The target is a caspase family protein from Muribaculaceae, possibly a single domain of it. Its site centres on a stretch from Gly75 to Arg81 and another from Leu93 to Glu98, with Phe18 nearby.

Target sequence: MSDTFALIIGNNSYFEPFNLNNAIFDAQAIKNVFVNLGYDVVEYYDVDIAHIVEVLRVIKEKIKNYKHFILYYAGHGMECRGINYLPAIDCQLQFADEYSLSHQSIGLNEIMKILNENTEM

The binder is a nanobody, numbered sequentially rather than by an antibody scheme.

Starting sequence: QVQLVESGGGVVQPGRSLRLSCAASGSTSSIVNMGWYRQAPGKQRELVASIANLDGSTNYADSVKGRFTISRDNSKNTMYLQMNSLKPEDTAVYYCYASAPAASSSSGSLFRLYWGQGTQVTVSS

Predicted starting complex, target first:
Amino acid sequence: MSDTFALIIGNNSYFEPFNLNNAIFDAQAIKNVFVNLGYDVVEYYDVDIAHIVEVLRVIKEKIKNYKHFILYYAGHGMECRGINYLPAIDCQLQFADEYSLSHQSIGLNEIMKILNENTEM
Amino acid sequence: QVQLVESGGGVVQPGRSLRLSCAASGSTSSIVNMGWYRQAPGKQRELVASIANLDGSTNYADSVKGRFTISRDNSKNTMYLQMNSLKPEDTAVYYCYASAPAASSSSGSLFRLYWGQGTQVTVSS
Repeated sequence: MSDTFALIIGNNSYFEPFNLNNAIFDAQAIKNVFVNLGYDVVEYYDVDIAHIVEVLRVIKEKIKNYKHFILYYAGHGMECRGINYLPAIDCQLQFADEYSLSHQSIGLNEIMKILNENTEM
Repeated sequence: QVQLVESGGGVVQPGRSLRLSCAASGSTSSIVNMGWYRQAPGKQRELVASIANLDGSTNYADSVKGRFTISRDNSKNTMYLQMNSLKPEDTAVYYCYASAPAASSSSGSLFRLYWGQGTQVTVSS
């Protein structure tokens, strides 16, 4: 029985020229370290816009059962006016603006909100 | 770090033209795209136009297509917005923005949107 839930996200397949070659490899290497430490690990690779809600739902469900949460993310990030975003692979990074980021990305503020709701209950 | 300074705003009559400028300084060679937002009183900030540095492709809001043209002069690190056939509905504060990496690695880059202070455009008879 682990006290720690670890979520691993690795994204390579952004639209050119933003595609990456090493993010999934790095995420898999970190996943293997966390498995060897005995953490409960869930991993996602090449997360697109359509699956953002599912990723957030999984966090919300899993965090209830663990004392500690770790997120490891390999991929592009975007900061706009103090908010950090984790763009989906089909985010239009060459035209990224504040509105499109909120609809095409996982917001770290959304994850923090989920964590705060569960620690207050 | 990227700094952006807008100029060229003012008061004009309907049907006239203005040209906005956005001068970029700092780490300008890494800029991915630039563009313009506007915010009218009581409204949310909306995208007006953008230009990608890689291939020069452009994107325009429907409300300005055919009237506004975005361009970039690489020798001056300056982006322009030519605004023709101005309407009262174009009245707003216009903000220049640029997207550029703030940190990079082989596993991804952190991009940041940088903003200018805004320039007022007022279209009134």

All structures and outcomes here are computed predictions, unverified by experiment. Each candidate carries changes to the binder and is compared with the incumbent, the best design so far.

## Candidate 1

Q: Rate Gly108→Trp, Ser109→Pro, Arg112→Gln and Leu113→Asn, all in CDR3, as positive, negative or null for affinity.

A: Strongly negative, most likely, and no reliable pose emerges. Proline cannot donate a backbone hydrogen bond, glutamine cannot keep the salt bridge to target Glu79, and asparagine is a polar substitute for leucine against target Met78 and Cys80. Any of these could contribute.

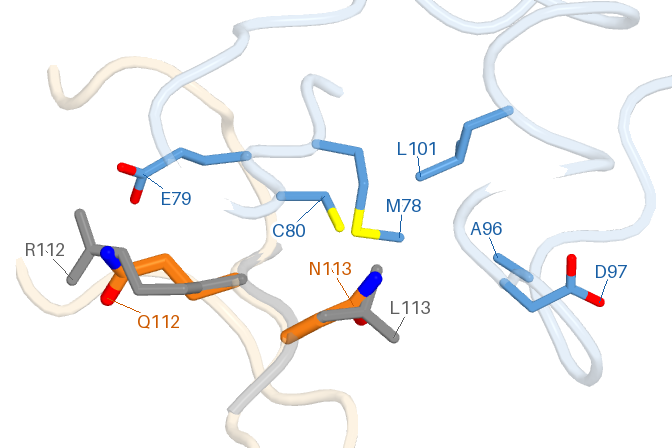
Leu113→Asn and Arg112→Gln, laid onto the earlier pose near target Met78, Glu79 and Cys80, with old side chains gray, new ones orange and target residues blue. These views use one predicted model apiece and draw its polar contacts as dashes; the text goes by what most predictions agree on, which may be fewer bonds.

## Candidate 2

Q: How do Leu54→His in CDR2, with Ser99→Asn and Leu113→Ile in CDR3, alter recognition of the target?

A: Predicted recognition improves, making this the incumbent. His54 trades target Pro17 for Gln94. Asn99, whose amide reaches further than serine's hydroxyl, hydrogen-bonds to the backbone of target Leu93, and Ile113 stays against target Met78 and Cys80. The credit cannot be divided.

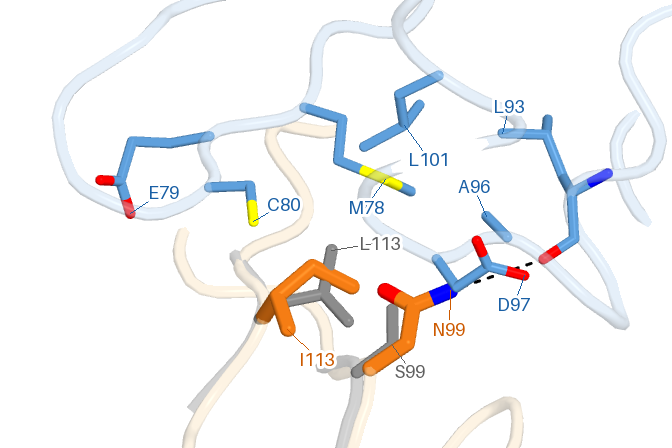
Leu113→Ile and Ser99→Asn near target Met78, Cys80 and Leu93.

## Candidate 3

Q: Could Ala52→Phe in CDR2, with Tyr97→Phe and Phe111→Ile in CDR3, cost the binder some grip?

A: Yes, the predicted grip loosens greatly, and the pose becomes uncertain. Isoleucine may fit poorly where Phe111 meets target Phe18, His76 and Met78, or a ring at 52 may crowd target Gln94 and Phe95.

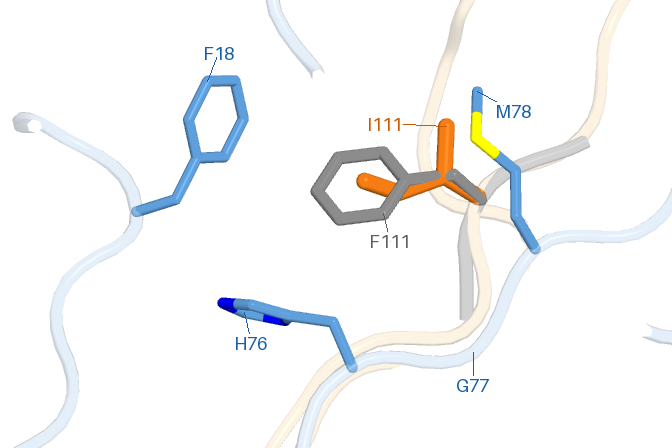
Phe111→Ile beside target Phe18, His76 and Met78.

## Candidate 4

Q: Rate Asn33→Tyr in CDR1, Ser57→Asp in CDR2, and Tyr97→Phe and Ser106→Asn in CDR3 for affinity.

A: Strongly negative, most likely, with no dependable placement. Asn33 hydrogen-bonds to the backbone of target Leu93 and Gln94, which bulky tyrosine probably cannot imitate. However, Tyr97→Phe also appears in the previous candidate and remains a suspect.

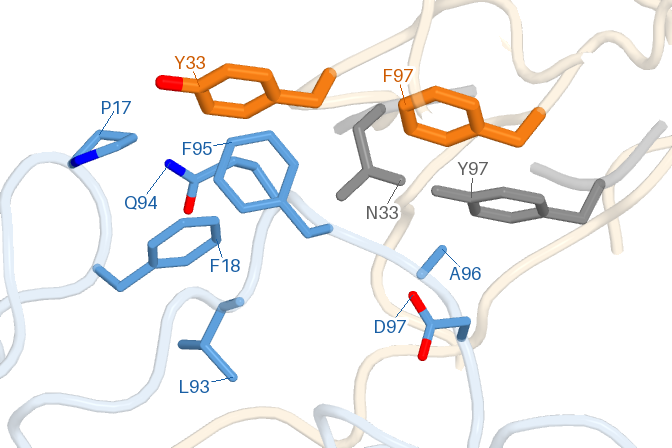
Asn33→Tyr and Tyr97→Phe near target Leu93, Gln94, Phe95 and Asp97.

## Candidate 5

Q: How does Tyr97→Trp in CDR3 alter recognition?

A: Recognition improves in the prediction, and Trp97 is carried forward. Tyrosine rests on target Asp97, while the broader indole also covers Ala96, a plausible source of the gain. Binder Asn33 exchanges its hydrogen bond to target Leu93 for bonds to the backbone of Phe95 and Ala96.

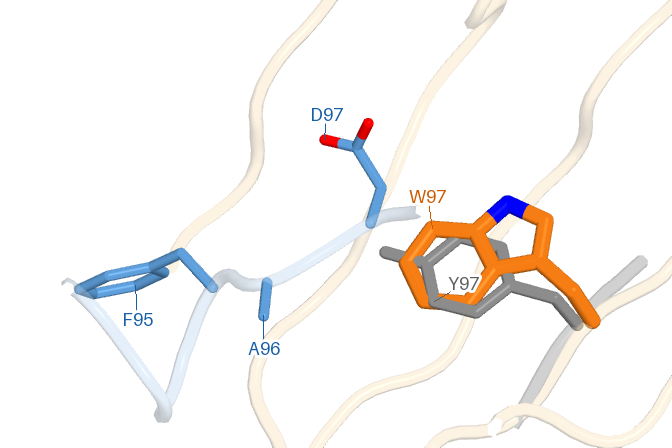
Tyr97→Trp beside target Phe95, Ala96 and Asp97.

## Candidate 6

Q: Could Ser109→Tyr in CDR3 cost the binder some grip?

A: Yes, the modelled grip loosens. Backbone hydrogen bonds at 109 move from target His76 and Gly77 to Tyr73 and Gly75, and binder Asn33 loses its bond to target Gln94. The loop seems to slip out of register.

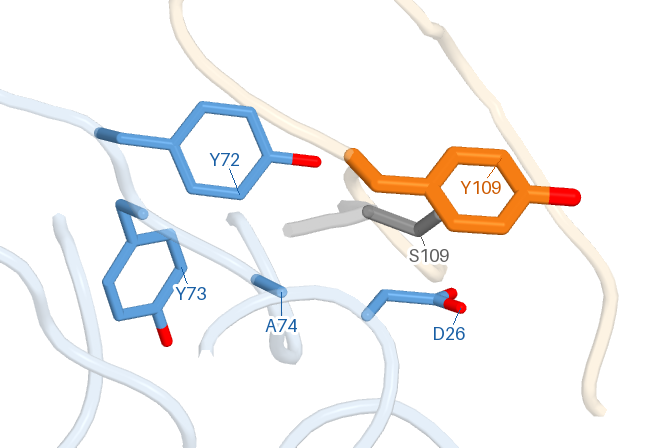
Ser109→Tyr near target Tyr72, Tyr73 and Ala74, with the old binder laid onto the new pose.

## Candidate 7

Q: Rate Asp55→Asn in CDR2, with Pro101→Ile, Ser109→Tyr and Leu110→Phe in CDR3, for affinity.

A: Positive, most likely, and all four enter the incumbent. This time Tyr109 keeps the original backbone bonds and lays its ring against target Phe18 and His76. Phe110 extends leucine's contact with target Gly77 and Met78 to Glu79, while Asn55 and Ile101 only graze the target. Tyrosine's effect apparently depends on the accompanying changes.

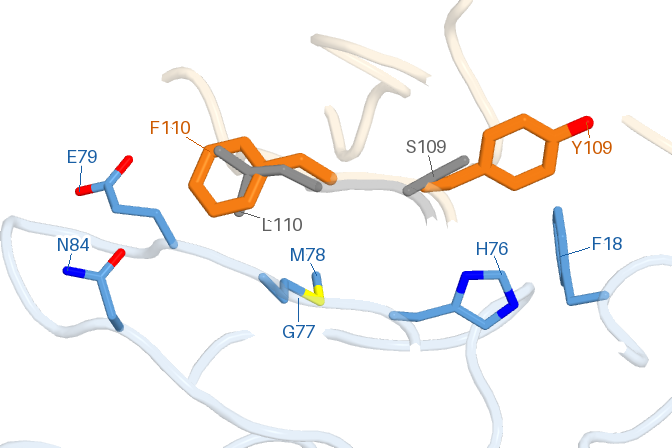
Ser109→Tyr and Leu110→Phe near target Phe18, His76, Met78 and Glu79.

## Candidate 8

Q: How does Arg112→Tyr in CDR3 alter recognition?

A: Predicted recognition worsens sharply, leaving no trustworthy pose. Arginine forms a salt bridge with target Glu79, and neutral tyrosine cannot, which suggests that this charge pair is an anchor.

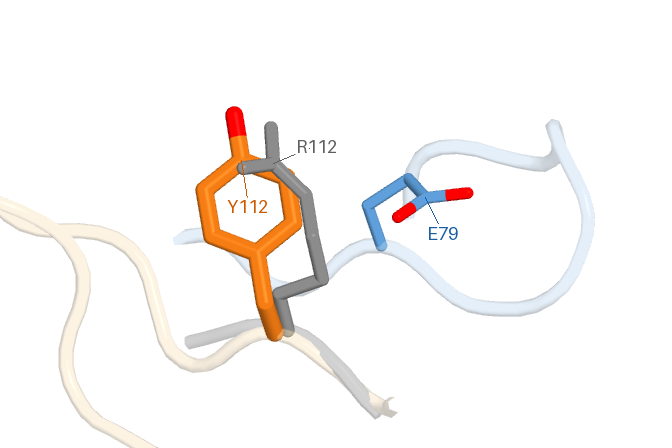
Arg112→Tyr, laid onto the earlier pose beside target Glu79.

## Candidate 9

Q: Could Phe111→His in CDR3 cost the binder some grip?

A: Yes, the predicted grip loosens greatly. Histidine keeps the backbone pairing and gains a hydrogen bond to target His76, but loses target Leu93. Binder Val32 and Asn33 also shed contacts. This largely hydrophobic patch probably disfavors a polar ring.

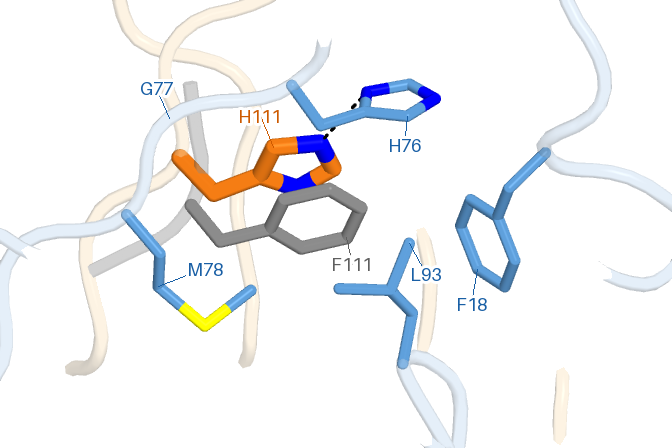
Phe111→His among target Phe18, His76, Met78 and Leu93.

## Candidate 10

Q: Rate His54→Leu in CDR2, with Tyr109→Ser, Phe110→Leu and Ile113→Leu in CDR3, for affinity.

A: Strongly negative, most likely. These returns to starting residues give up packing against the target: Gln94 and Phe95 at binder position 54, Phe18 and His76 at 109, Glu79 at 110, and Met78 at 113. The losses may add up.

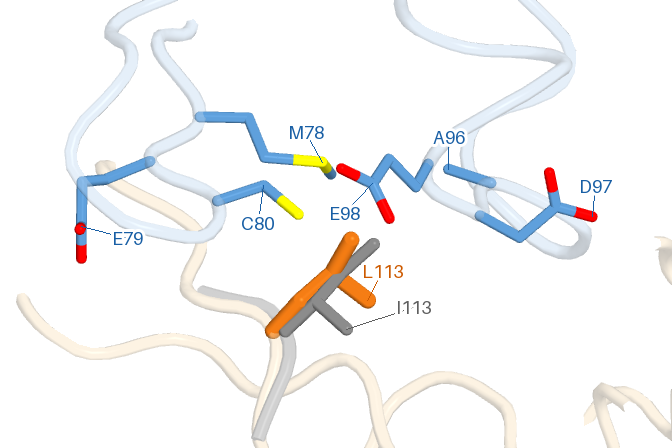
Ile113→Leu near target Met78, Cys80, Asp97 and Glu98.

## Candidate 11

Q: How does Ser57→Asp in CDR2 alter recognition?

A: Predicted recognition is essentially unchanged, so the incumbent stays. Either side chain merely brushes target Phe95. Binder Arg45 loses its salt bridge to target Glu98 without evident cost.

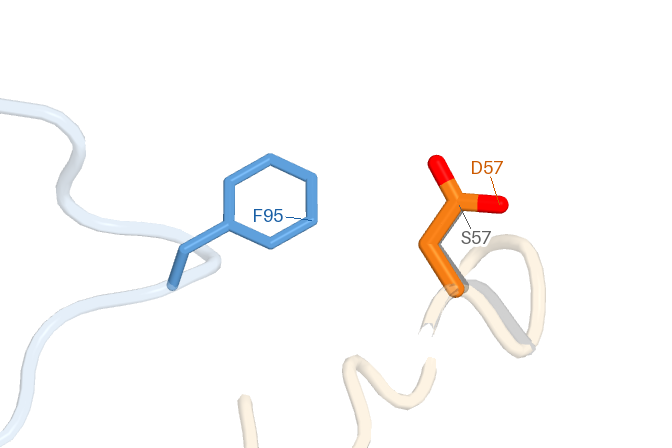
Ser57→Asp beside target Phe95.

## Candidate 12

Q: Could Tyr109→Gln and Arg112→Glu in CDR3 cost the binder some grip?

A: Yes, the computed grip is far looser. Gln109 keeps the backbone bonds but loses target Phe18, and Glu112 puts a negative charge beside target Glu79. Repulsion is a likely contributor, in line with the result for Arg112→Tyr.

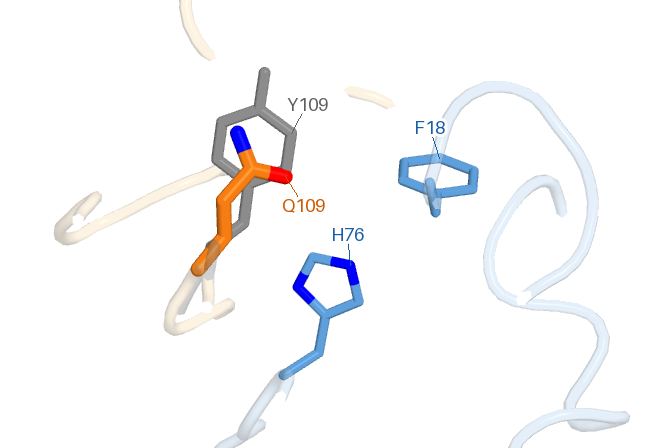
Tyr109→Gln beside target Phe18 and His76.

## Candidate 13

Q: Rate His54→Val in CDR2 and Ser106→Asp in CDR3 for affinity.

A: Positive, most likely, and the incumbent takes both. Val54 still sits against target Gln94 and Phe95 but lacks histidine's hydrogen bond to Gln94. Position 106 has no lasting contact before or after, so the contacts do not explain the gain.

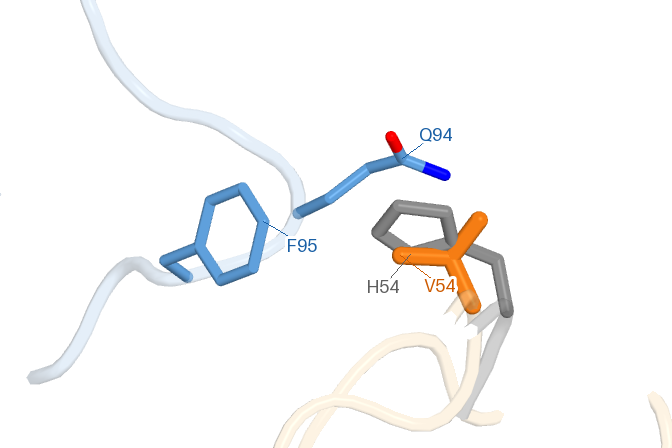
His54→Val beside target Gln94 and Phe95.

## Candidate 14

Q: How do Ala52→Val in CDR2, with Tyr109→Gln, Phe110→Met and Phe111→Met in CDR3, alter recognition?

A: Recognition is predicted to worsen greatly. Gln109 loses target Phe18, and Met110 loses target Glu79. Val52 gains target Gln94, but binder Val54 lets go of both Gln94 and Phe95. Met111 keeps phenylalanine's partners, though flexible chains may fill this surface less well than rings.

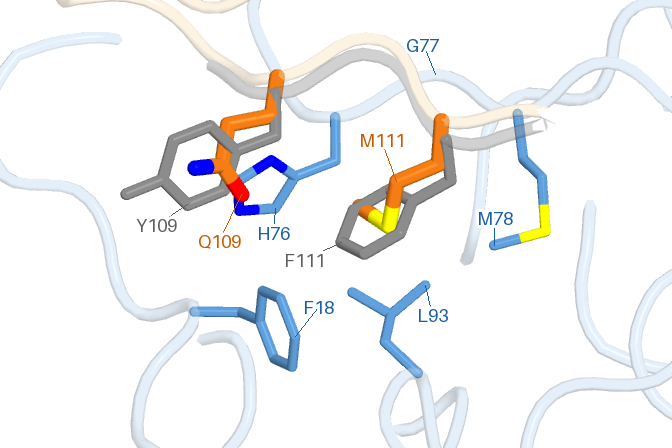
Phe111→Met and Tyr109→Gln near target Phe18, His76, Met78 and Leu93.

## Candidate 15

Q: Could Ser107→Tyr in CDR3 cost the binder some grip?

A: No, the predicted grip stays about as before, and the incumbent keeps serine. A backbone hydrogen bond to target Gly75 gives way to packing against target Asn22 and Asp26, perhaps an even trade.

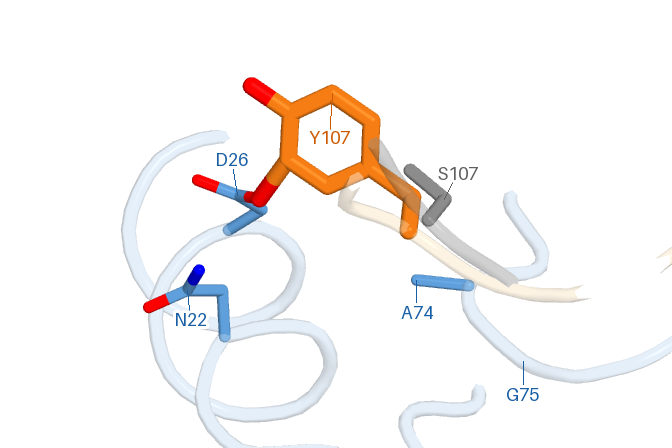
Ser107→Tyr near target Asn22, Asp26 and Gly75.

## Candidate 16

Q: Rate Trp97→Arg in CDR3 for affinity.

A: Strongly negative, most likely. Arginine hydrogen-bonds to the backbone of target Ala96 but forms no salt bridge with target Asp97. The indole's packing disappears, and binder Asn33 loses its hold on target Phe95. Broad contact seems to matter more here than charge.

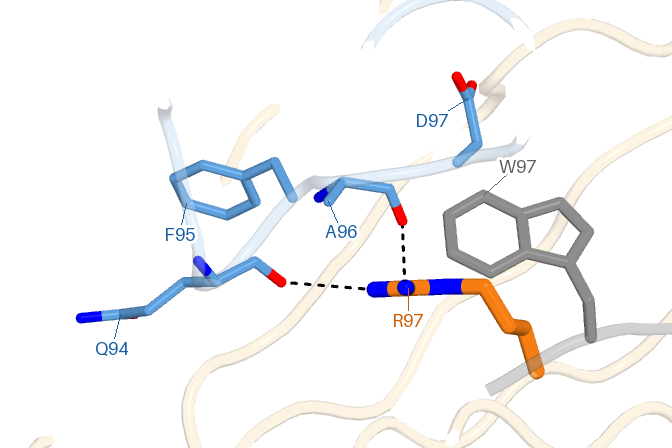
Trp97→Arg near target Phe95, Ala96 and Asp97.

## Candidate 17

Q: How does Tyr109→Arg in CDR3 alter recognition?

A: Modelled recognition is about the same, and Tyr109 stays. Arginine keeps the backbone bonds and still lies against target Phe18 and His76, suggesting that a long side chain can stand in for the ring.

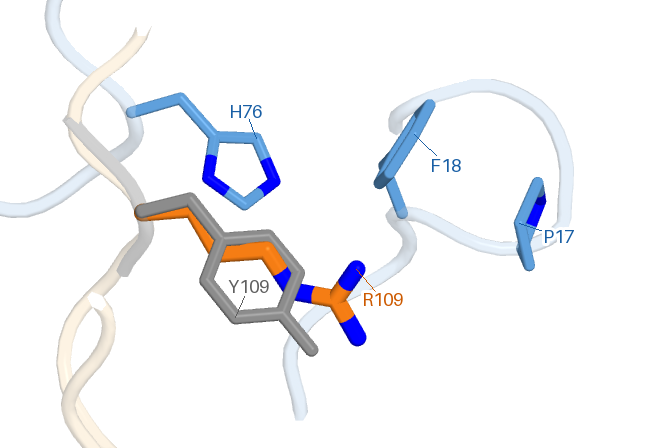
Tyr109→Arg beside target Phe18 and His76.

## Candidate 18

Q: Could Ala52→Val in CDR2, with Ser107→Asn, Tyr109→Arg and Ile113→Thr in CDR3, cost the binder some grip?

A: Yes, the predicted grip loosens. Asn107 adds a hydrogen bond to target Asp26, but Arg109 now misses target Phe18, and the smaller, polar Thr113 loses target Met78 and Asp97. Val52 again gains target Gln94 as binder Val54 loses it. No single cause is isolated.

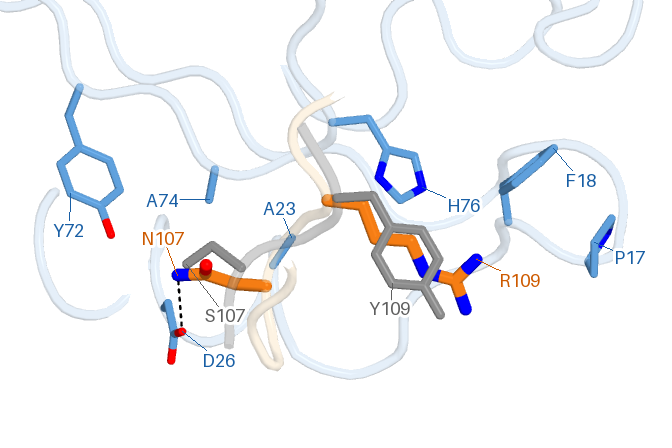
Ser107→Asn and Tyr109→Arg near target Phe18, Asp26 and His76.

## What the target wants

The best design is candidate 13, predicted to bind far better than the start, with a confidently modelled interface.

Final sequence: QVQLVESGGGVVQPGRSLRLSCAASGSTSSIVNMGWYRQAPGKQRELVASIANVNGSTNYADSVKGRFTISRDNSKNTMYLQMNSLKPEDTAVYYCWANAIAASSDSGYFFRIYWGQGTQVTVSS

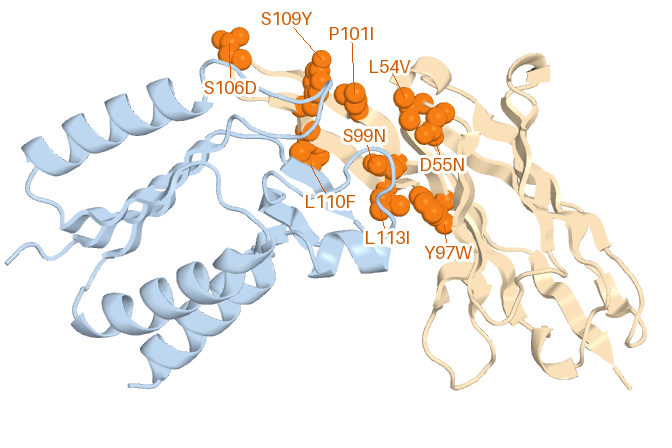
The final complex, with the target pale blue, the binder pale orange and side chains that differ from the start as orange spheres.

The predictions favor a CDR3 whose backbone pairs with target Gly75 to Glu79. Along it, they favor hydrophobic Phe111 against target Phe18, Met78 and Leu93, and positive Arg112 opposite target Glu79. Tyrosine or arginine at binder position 109 can reach target Phe18. Phe110 and Ile113 cover target Met78, though neither is tested alone.

At target Leu93 to Asp97, the predictions favor binder Trp97 for broad packing, Asn33 and Asn99 for hydrogen bonds to the backbone, and compact Ala52 and Val54 beside target Phe95. Binder positions 57 and 107 appear more tolerant.

They argue against losing or reversing the binder's charge at 112, a polar ring at 111, arginine at 97, and changes that shift the backbone pairing. An added hydrogen bond does not appear to make up for lost hydrophobic packing.